User: What surface does this minibinder cover on its target, a core-binding (CB) domain-containing protein from Pseudomonadota?

Target: MTKQRLLDQVRDRIRTLHYSIRTEQAYVGWIKRFILYNNKKHPKDMGKLEIEAFLTHLAVKRNVSAGTQNQALNSILFLYRQVLNKGGRGVRSP

Starting binder: DRAALRLLQSKLIDAAFNGRPRNAVTFRGITLRYDGRSPRSRIKRDSRLYRDIADTVREFATGIPLPPTPEYPEDLSEESEEELQRYLDNQ

Structure prediction before any mutation:
């Protein structure tokens, strides 16, 4: 098993599912923003509280629309469901 | 409106982490089901809000992404993807 880096795993999974390049760029972009917002904490060590804080930041500080917030959310949930734990069980629960 | 959206988002996060994207997400009179049924809720606030909620639940349940919004992101991060990946790899 190759020790593939996190975002390379994300891109590879997206491509396997035949998502568009625009979706790939959007999903990876949101995942990067989520990680950076949380001071580069690894997503395996993050959970619901971190995700909600990020979405609140988007809504309050960035005035991001509901649709865009939900795109961000689905990007992040894709990471946990499809890349990190395949069903959400490996995620740290605060 | 914002509160409703936050509670929906919270429920979707719970569903993802518990491995159950199913049946319905029910929140303050809004119940959305993946099996193709939109329940009649008393929610008539903003059809845009209802649509956003329904689309989000559908994307979550089916795994079929909606087209990306064009608005955001602008350059939110200047740190290179390569740098970030190396940092994470050393965790």
């Amino acid at each position: 098993m190759t020790k593939q880096r996190l975002l390379d795993q994300v891109r590879d999974r997206i491509r396997t599912l035949h998502y568009s390049i625009r979706t790939e760029q959007a999903y990876v972009g949101w995942i990067k923003r989520f990680i950076l917002y949380n001071n580069k904490k690894h997503p395996k060590d993050m959970g619901k509280l971190e995700i909600e804080a990020f979405l609140t930041h988007l809504a309050v500080k960035r005035n991001v629309s509901a649709g865009t917030q939900n795109q961000a959310l689905n990007s992040i949930l894709f990471l946990y469901r499809q890349v990190l734990n395949k069903g959400g069980r490996g995620v740290r629960s605060p | 409106d914002r509160a409703a959206l936050r509670l929906l988002q919270s429920k979707l996060i719970d569903a993802a982490f518990n491995g159950r994207p199913r049946n319905a997400v029910t929140f303050r009179g809004i119940t959305l089901r993946y099996d193709g049924r939109s329940p009649r809720s008393r929610i008539k606030r903003d059809s845009r809000l209802y649509r956003d909620i329904a689309d989000t639940v559908r994307e979550f349940a089916t795994g079929i992404p909606l087209p990306p919004t064009p608005e955001y992101p602008e350059d939110l991060s200047e740190e290179s993807e390569e740098e970030l990946q190396r940092y994470l790899d050393n965790q």

Expert: A mostly helical one. The binder's first two helices cover target Ile51, Leu73, Leu77 and their polar neighbours, a long loop crosses target Tyr19 and Trp30, and the third helix lies against target Leu7 and Ile35. Every structure and binding verdict here is computed, not measured. Each variant makes substitutions in the parent sequence, the best binder so far.

User: Evaluate glutamine 85 to asparagine: better binder, worse binder, or equivalent? This third-helix glutamine hydrogen-bonds to target Asp8 and the backbone of Leu6 and Leu7.

Expert: Equivalent, as predicted, so the parent sequence stays. The shorter amide makes the same bonds, which probably explains the tie.

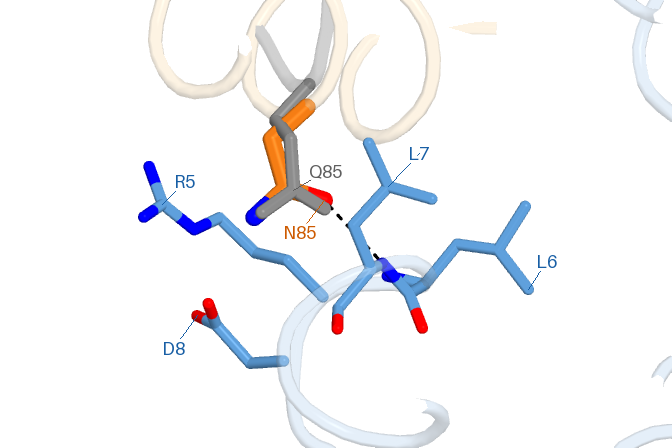
Glutamine 85 to asparagine beside target Arg5 through Asp8, with the old side chain gray, the new orange and the target blue. Only one of the repeated predictions is pictured each time, with dashes for its possible hydrogen bonds; the text counts only contacts that most of the models share.

User: Does combining phenylalanine 17 to threonine, phenylalanine 60 to glutamate, leucine 66 to glutamine and glutamine 85 to valine raise, lower or preserve binding? Phe17 rests against target Ile51 and Tyr80, Phe60 against target Leu77 and Arg81, and Leu66 grazes target Thr23.

Expert: It lowers predicted binding greatly, leaving no reliable placement. Losing both aromatic rings may strip away nonpolar packing, though no substitution is isolated.

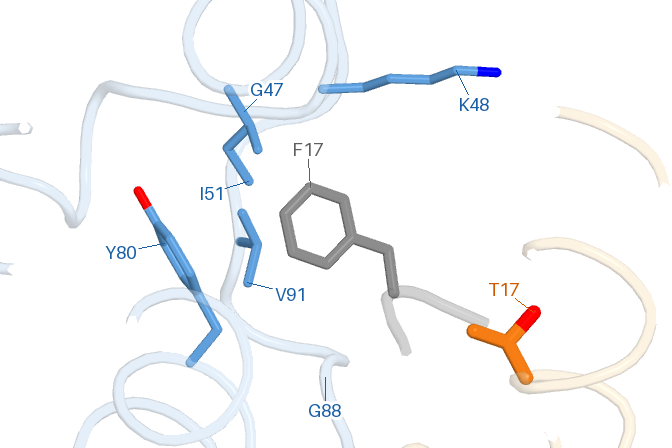
Phenylalanine 17 to threonine, overlaid on the earlier pose, near target Ile51 and Tyr80.

User: Is binding gained or reduced with leucine 5 to asparagine, alanine 16 to valine, phenylalanine 27 to leucine and glutamine 85 to asparagine? In the first helix, Leu5 touches target Ala66, and Ala16 target Leu77 and Arg81. Strand residue Phe27 has no lasting contact.

Expert: Gained, in the prediction, and this becomes the parent sequence. Asn5 hydrogen-bonds to target Asn70, Val16 and Asn85 keep their partners, and Leu27 stays clear. The new bond or valine's extra bulk may help, but the credit cannot be divided.

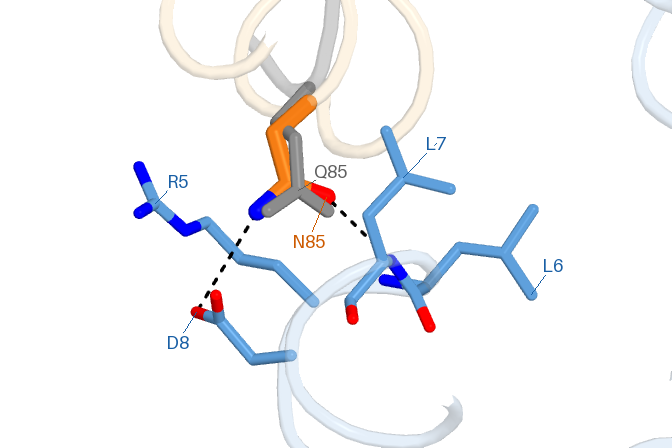
Glutamine 85 to asparagine beside target Arg5 through Asp8.

User: What does aspartate 89 to glutamate, lying against target Arg5, do to affinity?

Expert: It leaves predicted affinity alone and is not kept. Either acid reaches that arginine, so length seems unimportant.

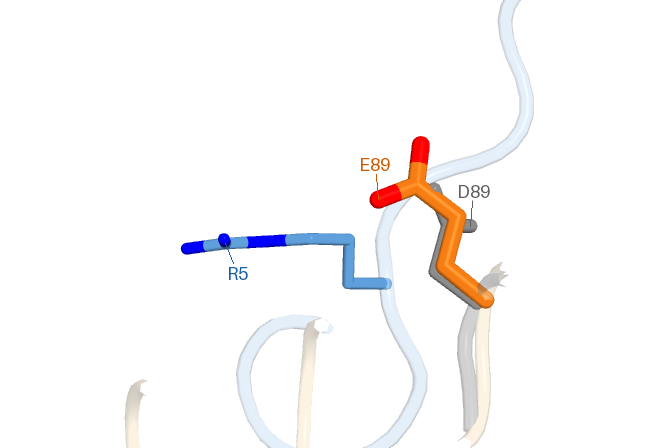
Aspartate 89 to glutamate beside target Arg5.

User: Evaluate leucine 12 to valine with glutamate 74 to glutamine: better, worse or equivalent? Leu12 presses on target Leu73, while the loop's Glu74 skims target Arg62.

Expert: A worse binder, by prediction. Val12 only grazes target Leu77, and Gln74 target Arg33. Valine may be too short to reach target Leu73, though either substitution could contribute.

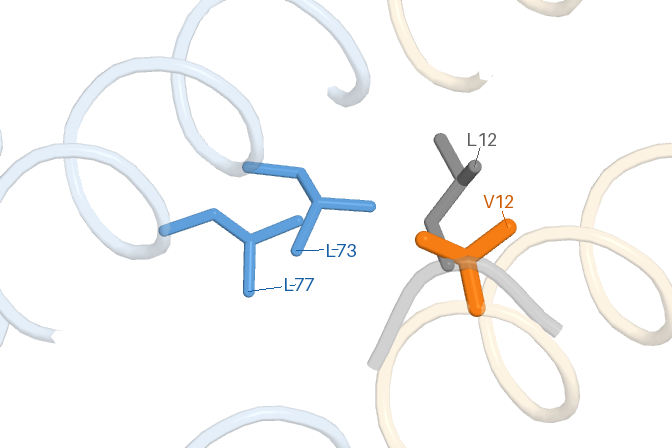
Leucine 12 to valine near target Leu73 and Leu77.

User: Indicate whether arginine 2 to valine raises, lowers or preserves binding. The arginine just brushes target Ala66.

Expert: It preserves modelled binding and is not adopted. Val2 makes no lasting contact, but there was probably little to lose.

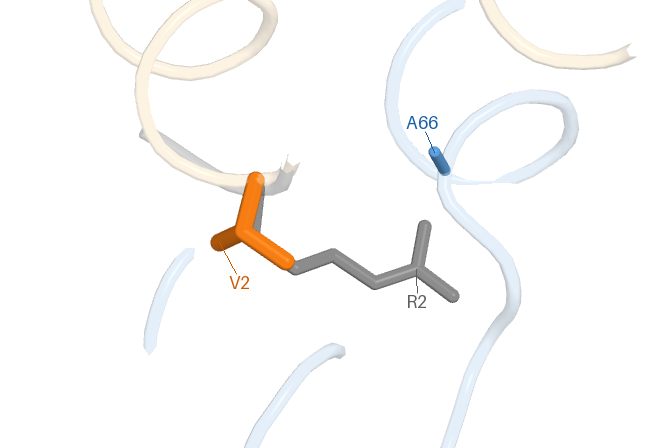
Arginine 2 to valine near target Ala66.

User: Is binding gained or reduced with isoleucine 13 to tyrosine and leucine 76 to phenylalanine? Ile13 nestles among target Lys48, Ile51, Glu52 and Leu73; Leu76 skims target Arg62.

Expert: Predicted binding is sharply reduced, with no trustworthy pose. Tyrosine's ring plausibly overfills isoleucine's niche, although the loop substitution may share the blame.

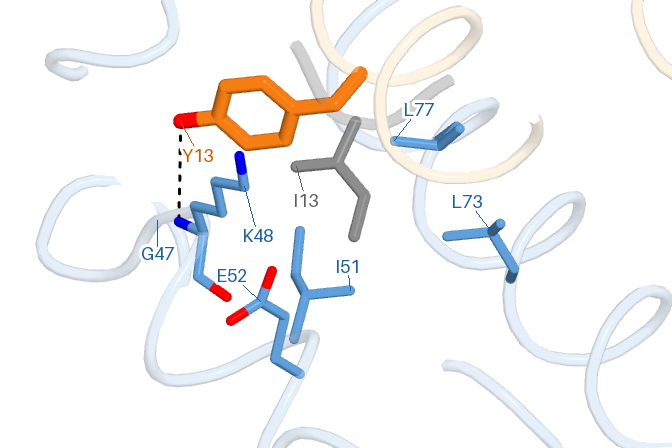
Isoleucine 13 to tyrosine among target Lys48, Ile51, Glu52 and Leu73.

User: What do glutamine 9 to phenylalanine and isoleucine 13 to aspartate do to affinity? Gln9, a helical turn from Ile13, hydrogen-bonds to target Gln69 and Asn70.

Expert: They cut expected affinity severely, and the binder's position becomes uncertain. Phenylalanine cannot make those bonds, and aspartate would bring negative charge near target Glu52; either could be costly.

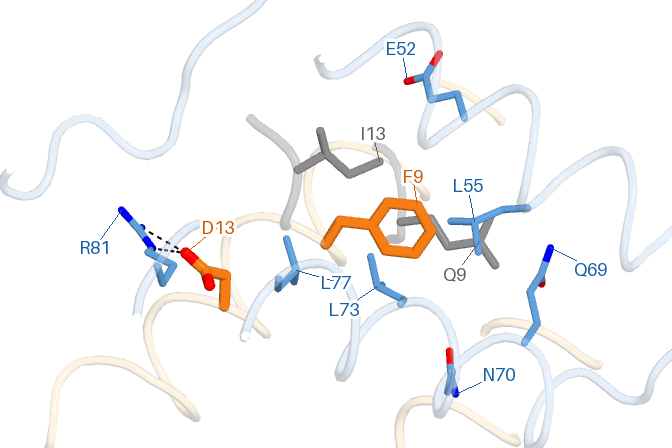
Glutamine 9 to phenylalanine and isoleucine 13 to aspartate near target Glu52, Gln69 and Asn70.

User: Evaluate threonine 69 to serine, glutamate 74 to arginine, aspartate 75 to proline and leucine 76 to arginine together. Thr69 hydrogen-bonds to target Thr68 and Gln71, Asp75 pairs with target Arg33, and the others graze target Arg62.

Expert: Equivalent in the prediction, so none is kept. Ser69 still bonds to target Thr68, Pro75 leans on target Arg33, and the new arginines hardly engage. This stretch of loop appears tolerant.

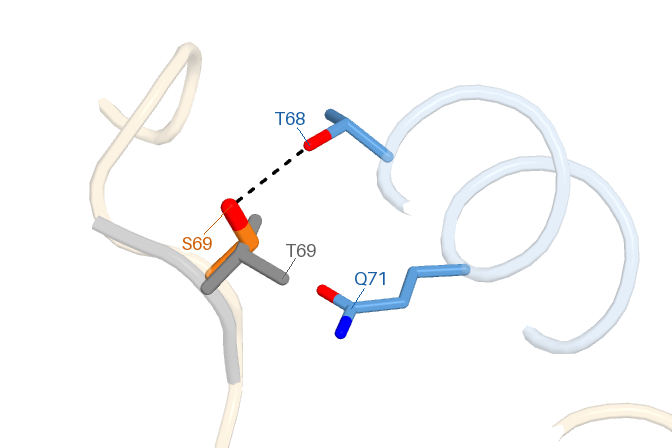
Threonine 69 to serine beside target Thr68 and Gln71.

User: Does phenylalanine 60 to glutamine, in the second helix against target Leu77 and Arg81, raise, lower or preserve binding?

Expert: It lowers computed binding. Gln60 hydrogen-bonds to target Asn74 and Arg81 but loses target Leu77. Polar bonds apparently cannot replace the ring's packing.

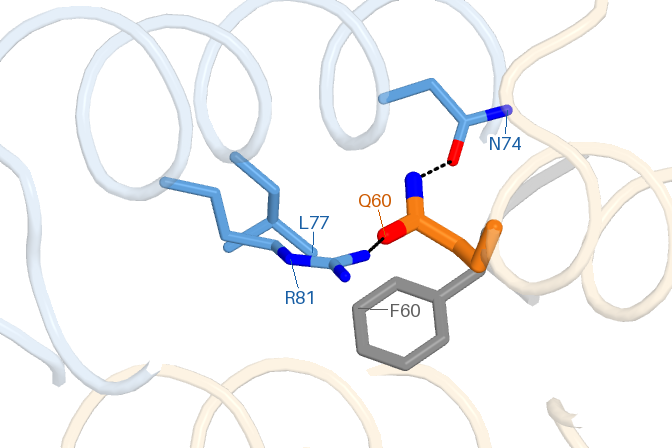
Phenylalanine 60 to glutamine near target Asn74, Leu77 and Arg81.

User: Is binding gained or reduced with leucine 12 to alanine, glycine 63 to alanine, tyrosine 72 to asparagine and leucine 76 to phenylalanine? Leu12 meets target Leu73, Gly63's backbone bonds to target Tyr19, and the others make glancing contacts.

Expert: Greatly reduced, as modelled. The contacts with target Leu73 and Tyr19 vanish, as do binder Glu59's hydrogen bonds, and Asn72 and Phe76 hold nothing steadily. Shortening residue 12 is again a suspect, though not isolated.

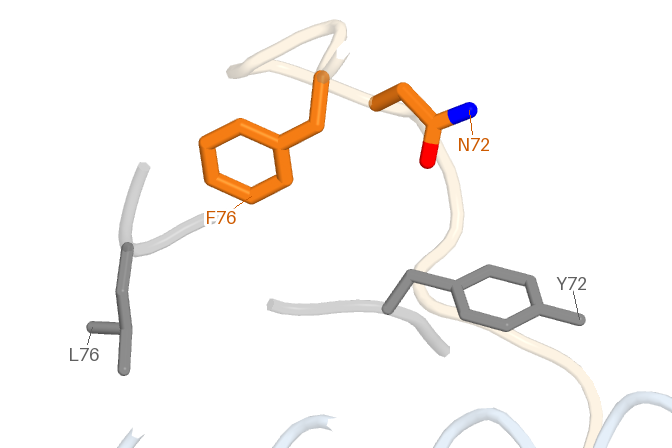
Leucine 76 to phenylalanine and tyrosine 72 to asparagine, with the old binder overlaid on the new pose.

User: What does phenylalanine 60 to lysine do to affinity, given the ring's contact with target Leu77 and Arg81?

Expert: It reduces predicted affinity steeply. The binder shifts, Lys60 merely brushes target Val91, and Leu12 leaves target Leu73. Repulsion from target Arg81 probably compounds the lost packing, which would explain why lysine fares worse than glutamine.

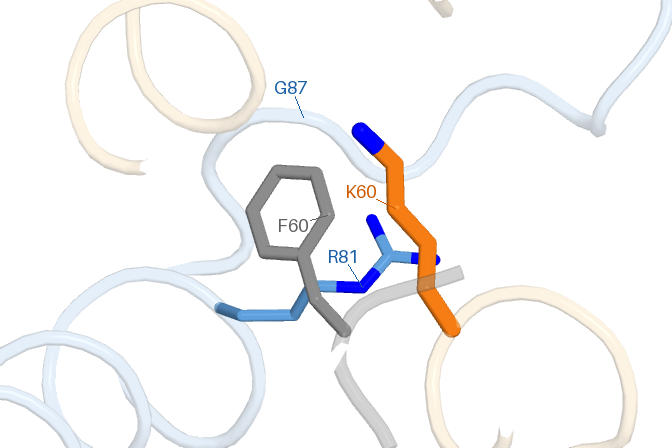
Phenylalanine 60 to lysine near target Arg81 and Gly87, with the old binder overlaid on the new pose.

User: Evaluate arginine 6 to asparagine, glutamine 9 to valine, threonine 56 to tyrosine and asparagine 85 to leucine. Arg6 skims target Leu55, Gln9 and Thr56 meet target Asn70, and Asn85 bonds to the target's backbone.

Expert: A far worse binder by prediction, without a dependable pose. Removing two hydrogen-bonding amides is a plausible cause, but the four effects are entangled.

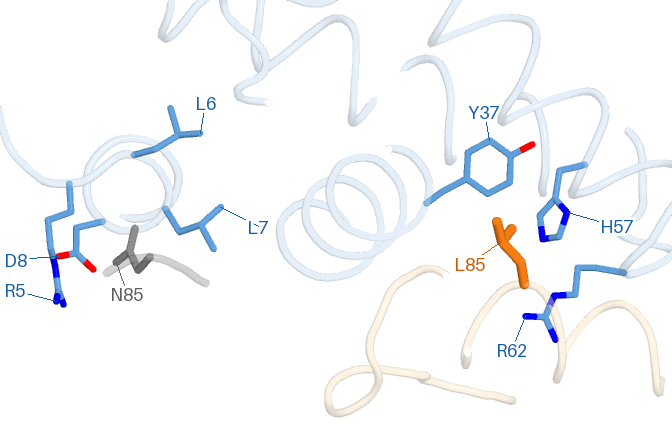
Asparagine 85 to leucine, overlaid on the earlier pose, near target Arg5 through Asp8.

User: Indicate whether isoleucine 30 to threonine with proline 70 to glutamate raises, lowers or preserves binding. Neither loop residue consistently touches the target.

Expert: The pair raises predicted binding, and both join the parent sequence. Thr30 stays clear and Glu70 only grazes target Arg22. Charge attraction might help, but the contacts don't really explain the gain.

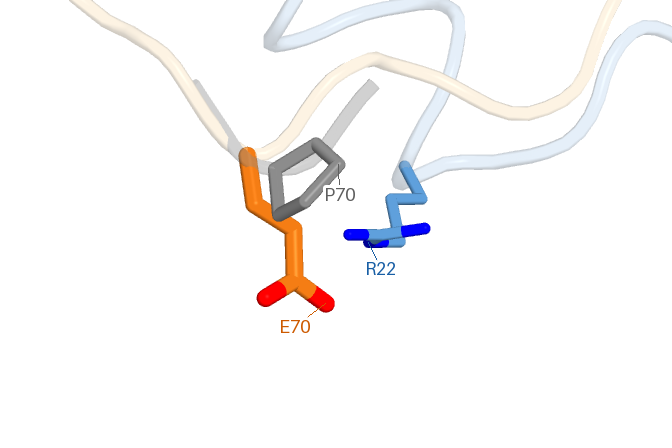
Proline 70 to glutamate near target Arg22.

User: Is binding gained or reduced with valine 16 to asparagine, glycine 19 to tyrosine, threonine 56 to leucine and glutamate 59 to serine? Val16 contacts target Leu77 and Arg81, and Gly19 skims target Arg89. Thr56 hydrogen-bonds to target Asn70, and Glu59 to target Tyr27 and Asn74.

Expert: Heavily reduced, in the prediction. Tyr19 settles against target Arg89, but Asn16 loses target Arg81, and the bonds from residues 56 and 59 to target Asn70 and Tyr27 disappear. These losses may add up.

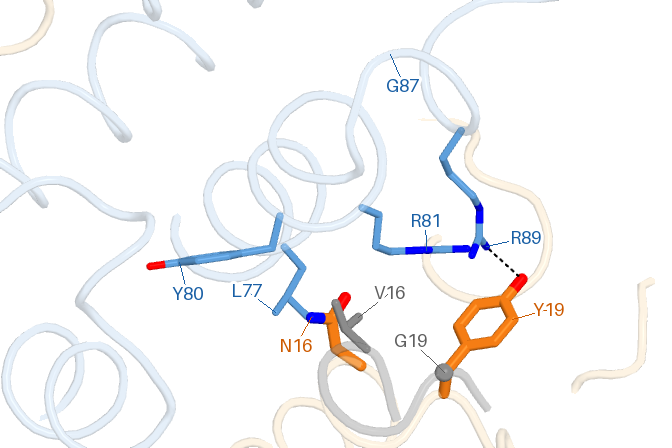
Valine 16 to asparagine and glycine 19 to tyrosine near target Leu77, Arg81 and Arg89.

User: What does proline 39 to tyrosine, in a strand without stable target contact, do to affinity?

Expert: It raises predicted affinity and enters the parent sequence. Tyr39 also stays off the target, and binder Asp14 loses its salt bridge to target Lys48, so the contacts leave this unexplained.

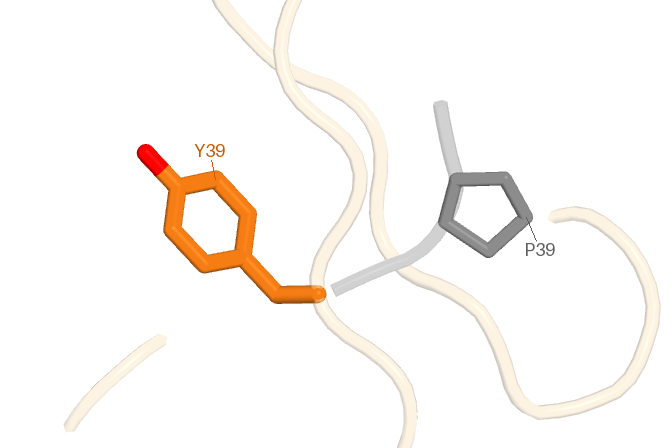
Proline 39 to tyrosine, with the old binder overlaid on the new pose.

User: Evaluate leucine 84 to lysine with leucine 88 to valine. Both leucines touch target Ile35; Leu84 also meets target Lys32, Leu36 and Lys40.

Expert: A worse binder, as computed. Lys84 finds no steady partner and Val88 only brushes target Leu6. Lost nonpolar packing, perhaps with repulsion between lysines, is the likely cost.

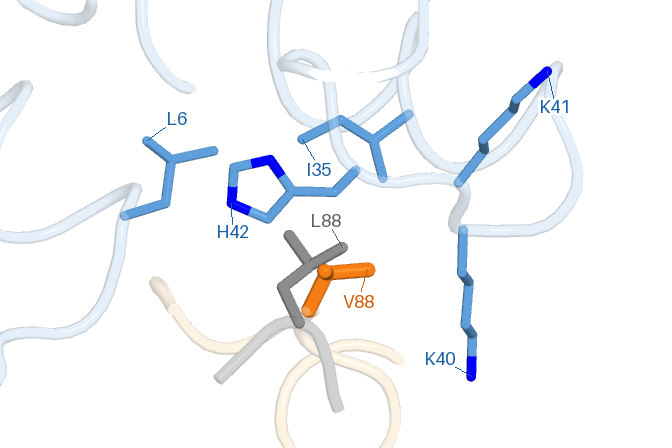
Leucine 88 to valine near target Leu6, Ile35 and His42.

User: Does glutamate 59 to isoleucine raise, lower or preserve binding, given the glutamate's bonds to target Tyr27 and Asn74?

Expert: It preserves predicted binding and is not kept. Ile59 scarcely reaches target Asn74, while binder Glu70 gains a salt bridge to target Arg22. The lost bonds seem dispensable or compensated.

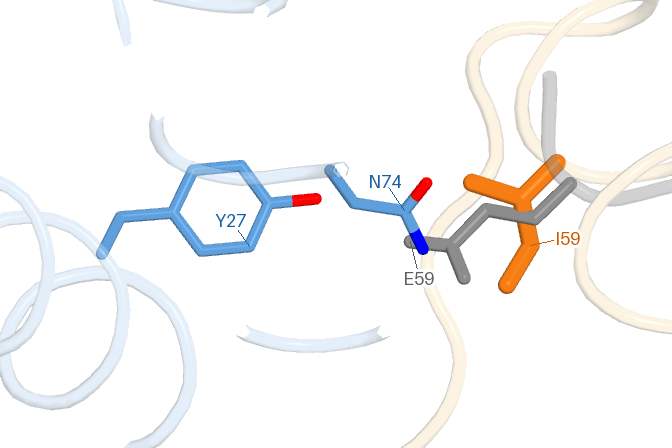
Glutamate 59 to isoleucine near target Tyr27 and Asn74.

User: Which design is best overall, and what does this target want?

Expert: The best carries Asn5, Val16, Leu27, Thr30, Tyr39, Glu70 and Asn85, and is predicted to bind far better than the start: DRAANRLLQSKLIDAVFNGRPRNAVTLRGTTLRYDGRSYRSRIKRDSRLYRDIADTVREFATGIPLPPTEEYPEDLSEESEEELNRYLDNQ

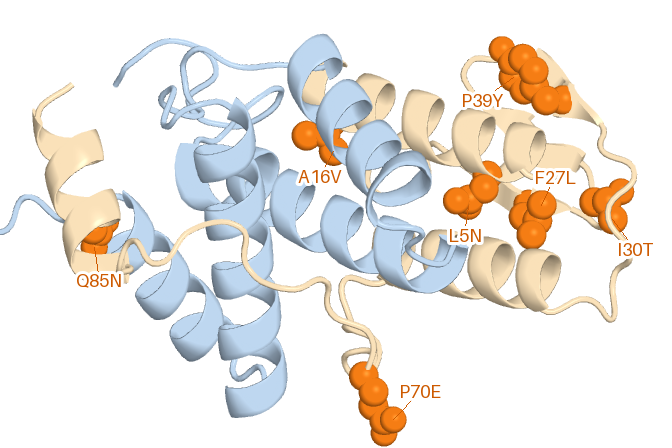
The final complex, target pale blue and binder pale orange, with substituted side chains as orange spheres.

The predictions favor a nonpolar core of binder Leu12, Ile13, Val16, Phe17 and Phe60 over target Ile51, Leu73, Leu77 and Tyr80, plus binder Leu84 and Leu88 around target Ile35. Evidence is firmest for Phe60, the only one of these changed alone. Around that core, they favor hydrogen-bonding side chains: binder Asn5, Gln9 and Thr56 toward target Asn70, and either amide at position 85.

They disfavor polar or charged replacements for Phe60 and, less certainly, shrinking the contacting leucines or putting bulk or charge at position 13. Binder positions 2, 59, 69, 74 to 76 and 89 tolerate some change, and predicted gains can also come from positions with little or no target contact.